# Interface mutations in a minibinder against a DUF2730 family protein

The target was a DUF2730 family protein from Hyphomicrobiales. Its binding site was almost entirely helical, with many aliphatic and aromatic side chains interspersed with charged and polar ones.

Target sequence: MVNELKEWLGLAALAISVGGFIYAWITSRSKVNAEHLKSVDATLANHALRIQAIEGELKHLPAKDDVNDLKLALAELRGTVGRLDESLNGISRTVRRVEDFLMKEGS

Starting minibinder, 91 residues: SDSEIIEKGLEAIYEILKDQLEIIVEEVDDEEAVRSLFLEIGSVLEPYSDDKEGVKEFLEAVKDGKTSLKELLEMAIKLIKKFINQILENN

Predicted starting complex, target first:
Amino acid sequence: MVNELKEWLGLAALAISVGGFIYAWITSRSKVNAEHLKSVDATLANHALRIQAIEGELKHLPAKDDVNDLKLALAELRGTVGRLDESLNGISRTVRRVEDFLMKEGS
Amino acid sequence: SDSEIIEKGLEAIYEILKDQLEIIVEEVDDEEAVRSLFLEIGSVLEPYSDDKEGVKEFLEAVKDGKTSLKELLEMAIKLIKKFINQILENN
């Protein structure tokens, strides 16, 4: 029982570690370009869809320990992906504004 | 069935983590930062994973400085898959 709970916490910690690293990298933005942002955004959108599909299937199951543990791990992952998606959308708009400004200056 | 959905959920989490690590190795140009993330992953796995020798070998490879990020990625993905399979077997 206790060891099983610890394993699920370990899985949540992995999700937080990896997602948090990507979030920190995206928010630093020192060398990201528009093409790389688009590719990363497409991957994160796919992850969001996969999480949503699994959460939809879980809705129909009775509340049990392993179902609740999986819901927790998925909720952590969804929260991380959501923050990444919001950050990428903000960065993409900023990059487009800078590009548009530079194009106007060059003409 | 609920055990099939749990398996699907765990498989999805594995593939999402794998994809995110692939993005990190491919896109992040700060190698020291990426190595620190791999060290953290190994440290998170160490108390929970049944593959104690695999985690130990991974942590040594991270600290070695001679193991490439692509090799570390492959090792990490394998360890994470083993850990997710461990969780599946225990539930």

All structures and effects were computed rather than measured, each outcome resting on an interface score from a structure prediction model. Each round mutated the template, meaning the best binder so far. Residues belong to the binder unless assigned to the target.

## Helix 1 and its neighbours

In round 1, Ile5Glu, Ile16Leu, Leu17Lys and Phe83Tyr together scored below the starting design. Ile5 had rested against target Glu57, Leu58 and Leu61, and Leu17 against target Leu14 and Val18. Charges probably suited these largely nonpolar patches poorly, although the variant could not be placed reliably on the target.

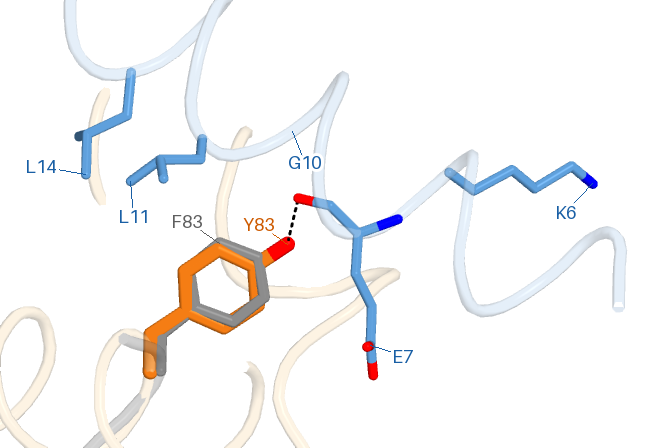
Phe83Tyr beside target Glu7, Gly10, Leu11 and Leu14, with the old side chain gray, the new one orange and target residues blue. Throughout, dashed lines are the polar contacts of just the one model drawn; only those that persist from model to model count as bonds in the text.

Ile16His, tested alone in round 2, was predicted to weaken binding. The isoleucine had fitted among target His47, Ile51 and Leu77. No dependable complex emerged, but a flat, polar ring was plausibly a poor replacement for a branched hydrocarbon there.

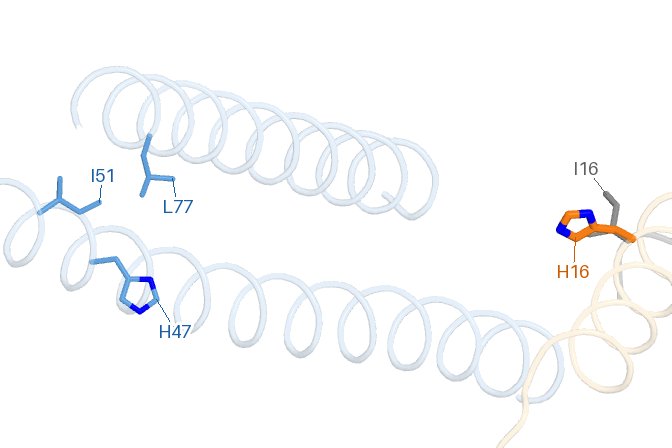
Ile16His with target His47, Ile51 and Leu77.

Round 3 combined Lys8Ile, Gly9Met, Leu45Arg and Ile87Arg and was inferior by the score. It removed the lysine that paired with target Glu57 and put arginines where aliphatic residues had met target Trp8, Leu11 and Leu14. Either change could have mattered, but the binding geometry was uncertain.

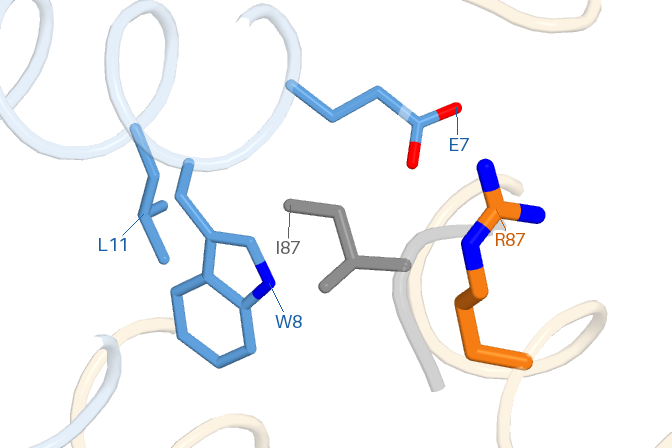
Ile87Arg, laid onto the earlier design's pose, near target Glu7, Trp8 and Leu11.

Lys8Arg, Leu21Ala, Glu27Asp and Glu40Gly scored far below the template in round 4. The shortened side chains had previously reached target Val18 (Leu21), Trp25 and His36 (Glu27), and Ser17 (Glu40), and glycine may also have loosened helix 2. Again, no trustworthy placement was available to check this.

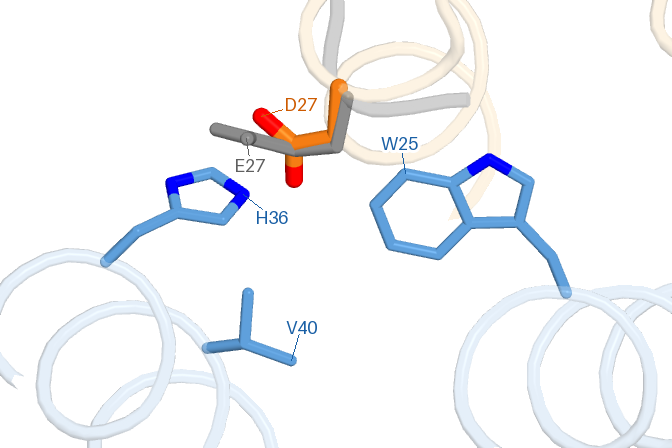
Glu27Asp with target Trp25, His36 and Val40.

Round 5 introduced Gly9Ala, Ala12Leu, Gln20Trp and Val34Ile, which were predicted to strengthen binding and became the first mutations carried forward. Gln20 had lain against target Val18 and Ile22. The larger tryptophan spanned target Val18, Gly19, Leu44, His47, Leu77, Thr80 and Val81 and hydrogen-bonded to the histidine. Ala9 settled against target Leu70, and Leu12 against target Arg50, Ile51 and Ile54, while position 34 remained marginal. Fuller nonpolar packing probably outweighed losses that included the salt bridge from Asp2 to target Lys64, though no mutation was isolated.

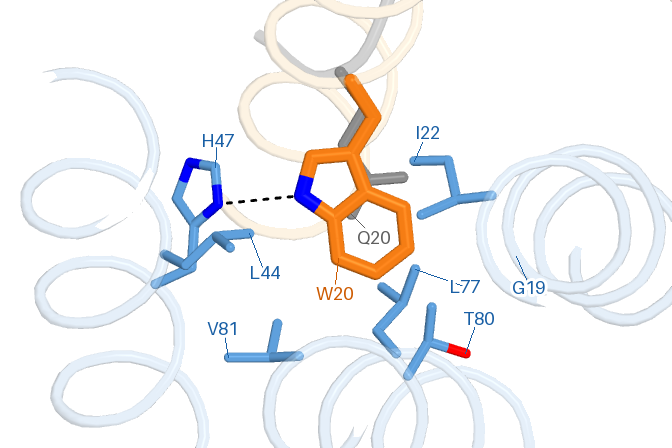
Gln20Trp among target Gly19, Ile22, Leu44, His47, Leu77, Thr80 and Val81.

## Polar contacts along helices 1 and 2

In round 6, Lys8His and Glu15Asp scored about level with the template and were not retained. Aspartate preserved the salt bridge to target Arg50, whereas histidine gave up the one to target Glu57, suggesting that the latter was dispensable.

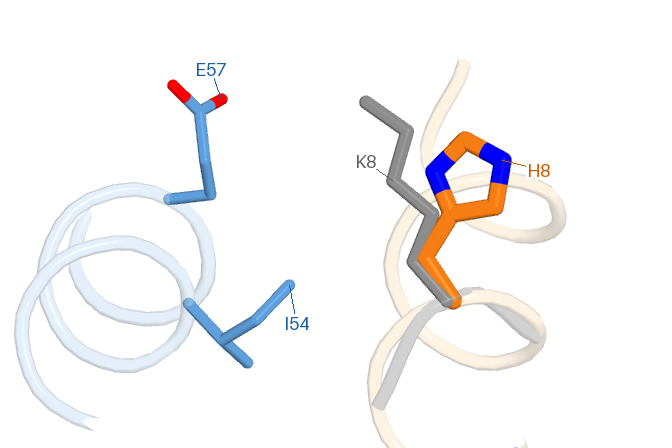
Lys8His with target Ile54 and Glu57.

The single mutation of round 7, Glu27Leu, was superior by the score and entered the template. Leucine kept the packing against target Trp25 and His36 but lost the hydrogen bond to the histidine. These rings apparently favored a hydrocarbon neighbour over a carboxylate, which is costly to remove from water.

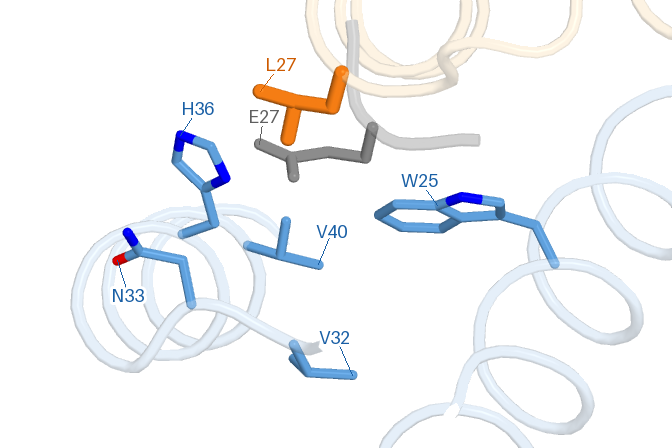
Glu27Leu near target Trp25, Val32, His36 and Val40.

Glu40Gln, Val44Ile, Phe58Leu and Asn91Ser scored above the template in round 8, and all were kept. Gln40 retained the hydrogen bond to target Ser17 without a charge, and Ile44 brought slightly more bulk to the same target Gly10, Ala13 and Leu14. Position 58 lay off the interface, and Ser91 only grazed target Trp8, where asparagine had packed. The contacts did not clearly explain the gain.

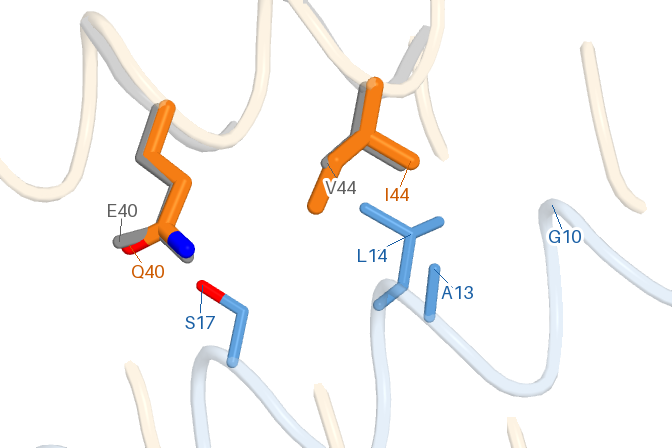
Val44Ile and Glu40Gln with target Gly10, Ala13, Leu14 and Ser17.

## The packing faces of helices 1, 2 and 4

Round 9 tested Ile5Arg, Ile24Gln, Leu27Thr and Phe83Leu, a set expected to hurt binding. Arg5 lost target Leu58 and Leu61, and Leu83 lost target Gly10, Leu11 and Leu14. A new hydrogen bond from Gln24 to the backbone of target Ile22 seemed insufficient compensation.

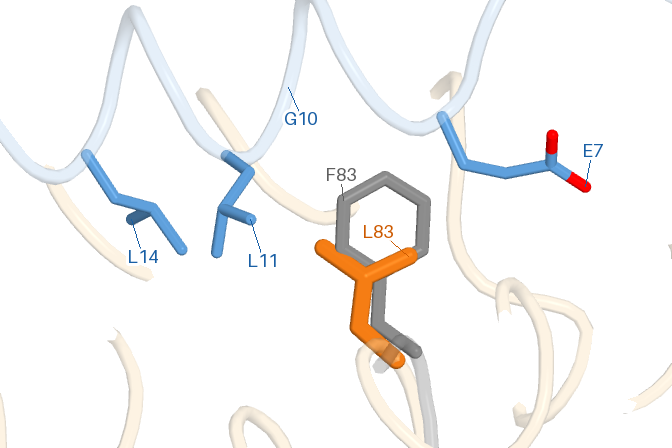
Phe83Leu with target Glu7, Gly10, Leu11 and Leu14.

Ile5Met with Leu69Pro, in round 10, was inferior by the score. Methionine kept the isoleucine's partners and position 69 had no stable target contact, so their contacts explained little. Proline may have distorted helix 4, where Asn90 lost its packing against target Glu4.

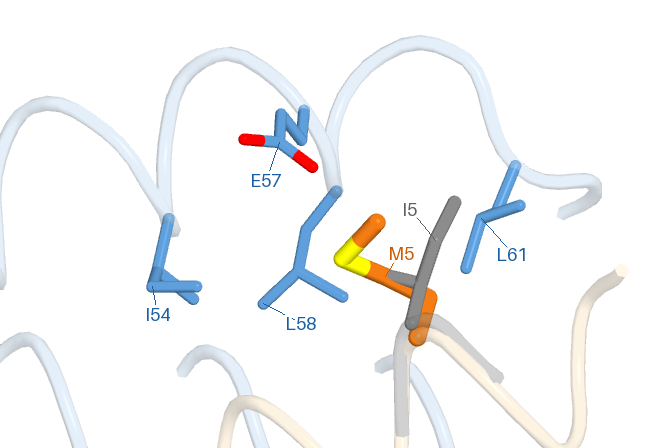
Ile5Met beside target Ile54, Glu57, Leu58 and Leu61.

In round 11, Ile13Val, Asp19Glu, Trp20Phe and Ile87Arg were predicted to weaken binding greatly. Lacking the indole NH, Phe20 made no hydrogen bond to target His47, and it also stopped packing there. Val13 fell short of target Leu11, and Arg87 exchanged packing on target Glu7, Trp8 and Leu11 for a salt bridge to target Asp66. The new ion pair apparently could not offset these losses.

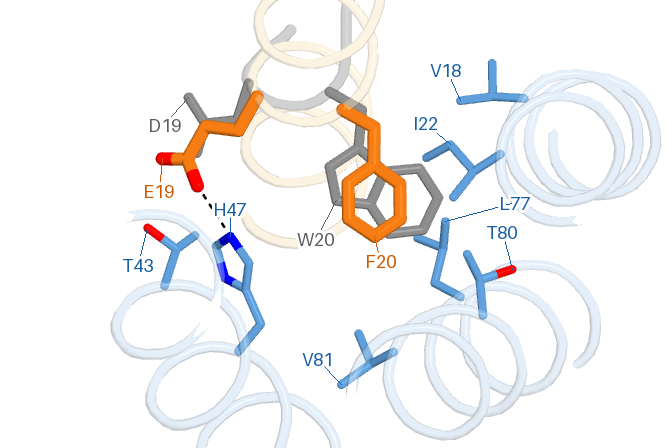
Trp20Phe and Asp19Glu among target Val18, Ile22, Thr43, His47, Leu77 and Val81.

Glu15Lys, Asp19Thr, Leu27Ala and Ile44Phe made up round 12 and scored far below the template. The salt bridge to target Arg50 became a pairing of like charges, Thr19 lost the hydrogen bond to target His47, and Ala27 no longer reached target His36. Phe44 only brushed the target helix that isoleucine had packed against, perhaps because the ring was too bulky.

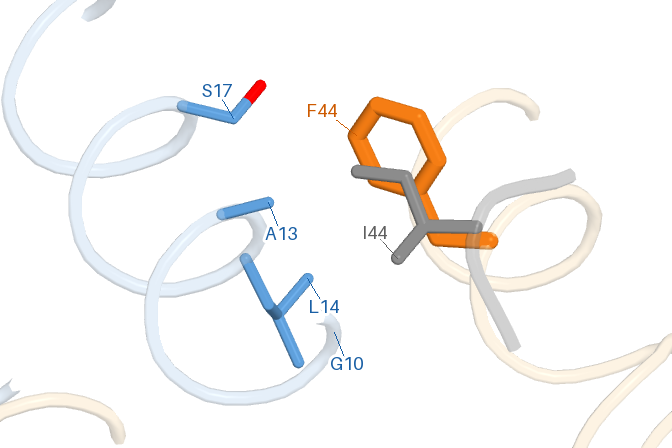
Ile44Phe with target Gly10, Ala13, Leu14 and Ser17.

Round 13, comprising Leu21Trp, Leu27Thr, Ala33Phe and Gln86Arg, was markedly inferior by the score. Trp21 lost target Val18 and Phe33 lost target Phe21, suggesting little room for large rings. Arg86 gave up the hydrogen bond to target Glu7 despite its complementary charge, while Thr27 gained one to target His36.

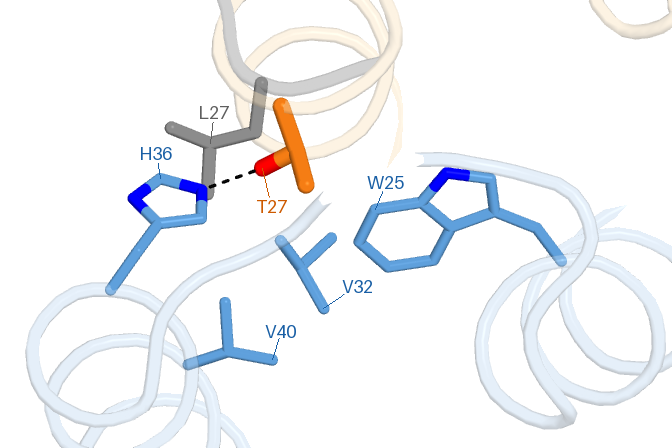
Leu27Thr near target Trp25, Val32, His36 and Val40.

Ile6Glu, Ile13Glu, Ile41Val and Phe83Ser were expected to hurt binding in round 14. Glu6 left target Leu70, and Glu13 left target Leu74 and Leu77 while hydrogen-bonding to the backbone of target Ala12. Val41 still met target Leu14, but Ser83 kept almost none of the phenylalanine's contacts. Reduced nonpolar coverage was the likely cause.

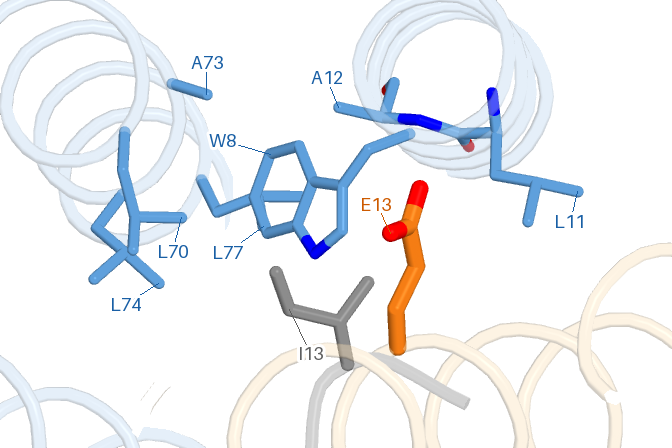
Ile13Glu among target Trp8, Leu11, Ala12, Leu74 and Leu77.

Round 15 paired Ile16Ala with Phe83Leu and scored far below the template. Ala16 lost target Ile51, and Leu83 lost target Gly10 and Leu14. Both replacements were hydrophobic, so size and shape probably mattered at one or both positions.

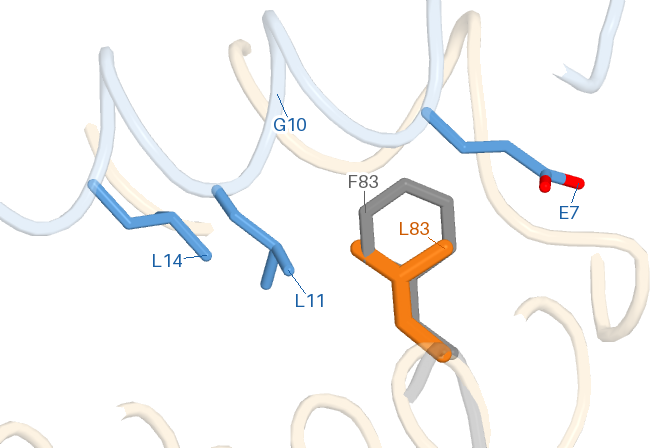
Phe83Leu beside target Glu7, Gly10, Leu11 and Leu14.

In round 16, Ile5Thr, Ala9Leu, Gln40Val and Ile87Val were predicted to weaken binding substantially. Thr5 lost target Glu57 and Val40 could not hydrogen-bond to target Ser17, whereas Val87 kept its partners. Leu9 reached target Trp8, but nearby Ile13 lost target Leu74 and Leu77, possibly through crowding.

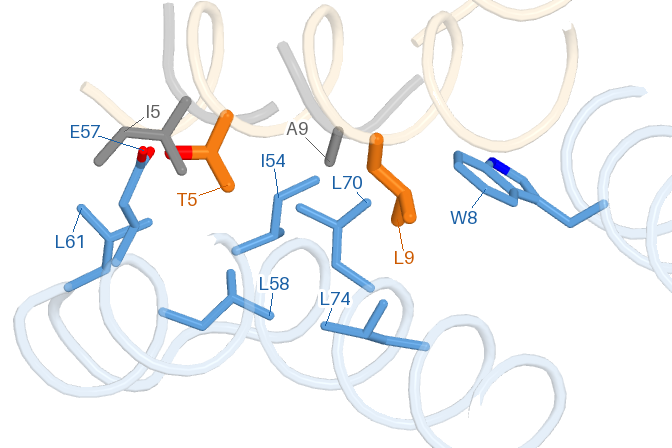
Ile5Thr and Ala9Leu with target Trp8, Glu57, Leu58, Leu61 and Leu70.

## The interface edges and the first half of helix 1

Asp2Ser, Gln40His, Leu59Ile and Leu73Lys left the score essentially unchanged in round 17, and the template stood. Ser2 still met target Leu61, His40 maintained the hydrogen bond to target Ser17, and positions 59 and 73 made no lasting target contact.

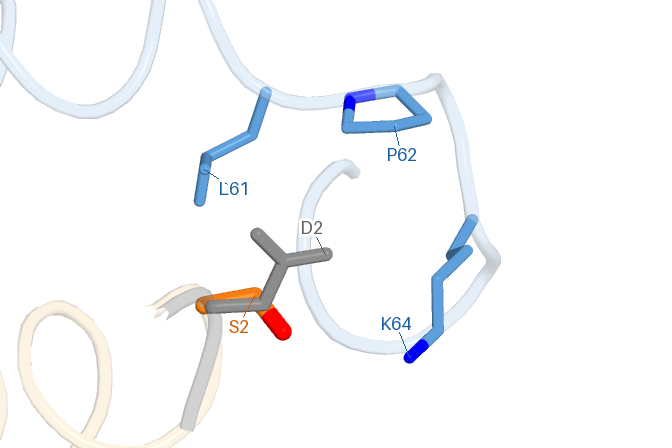
Asp2Ser near target Leu61, Pro62 and Lys64.

Round 18 brought Tyr48Thr and Asn90His, which scored above the template and were adopted. His90 kept the hydrogen bond to target Glu7 and packed against that residue instead of target Glu4. The smaller Thr48 retained target Lys6 but released target Glu7 and Gly10. A better fit around the target's Glu7 was plausible, but the two effects were not separated.

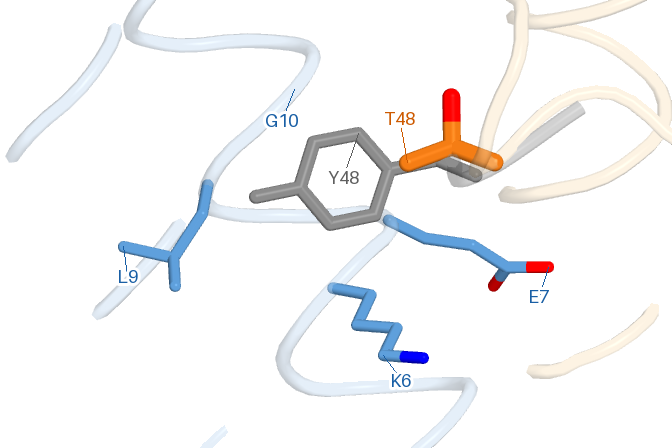
Tyr48Thr with target Lys6, Glu7, Leu9 and Gly10.

Ala9Leu and Glu15Tyr, in round 19, were expected to hurt binding severely. Tyrosine abolished the salt bridge to target Arg50. Leu9 gained target Ile54, but Asp2, Lys8 and Leu10 lost packing against target Leu61, Ile54 and Leu70, respectively, as though the larger side chain had displaced its neighbours.

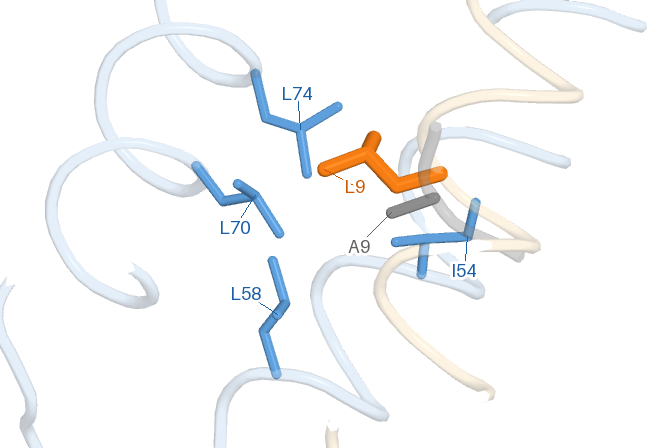
Ala9Leu among target Ile54, Leu58, Leu70 and Leu74.

## The interface as a whole

The best design came from round 18. It carried the mutations of rounds 5, 7, 8 and 18, scored far above the start and had a confidently predicted interface.

Final sequence: SDSEIIEKALELIYEILKDWLEIIVELVDDEEAIRSLFLQIGSILEPTSDDKEGVKELLEAVKDGKTSLKELLEMAIKLIKKFINQILEHS

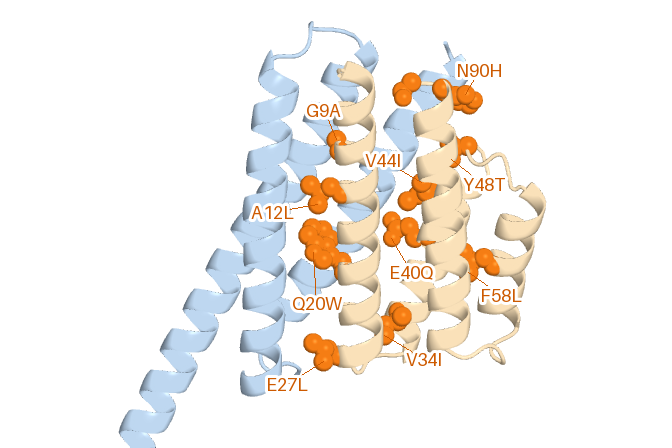
The final complex, with the target pale blue, the binder pale orange and side chains that differ from the start as orange spheres.

The predictions favored a long hydrophobic face on helix 1: Ile5, Leu12, Ile13, Ile16 and Leu17 against largely aliphatic target surfaces, Trp20 reaching from target Val18 to His47 and Val81, and Leu27 against target Trp25 and His36. Ile44, Phe83 and Ile87 covered the target's N-terminal helix. Only positions 16 and 27 were tested alone, so the other preferences were inferred from combinations.

The favored polar partners were an acid at position 15 for target Arg50, Asp19 for target His47, a hydrogen-bonding residue at position 40 for target Ser17, and Gln86 and His90 for target Glu7. The predictions argued for avoiding charges on the hydrophobic face, smaller side chains at positions 16, 20 and 83, residues larger than alanine at position 9, aromatic rings at positions 21, 33 and 44, and proline within helix 4.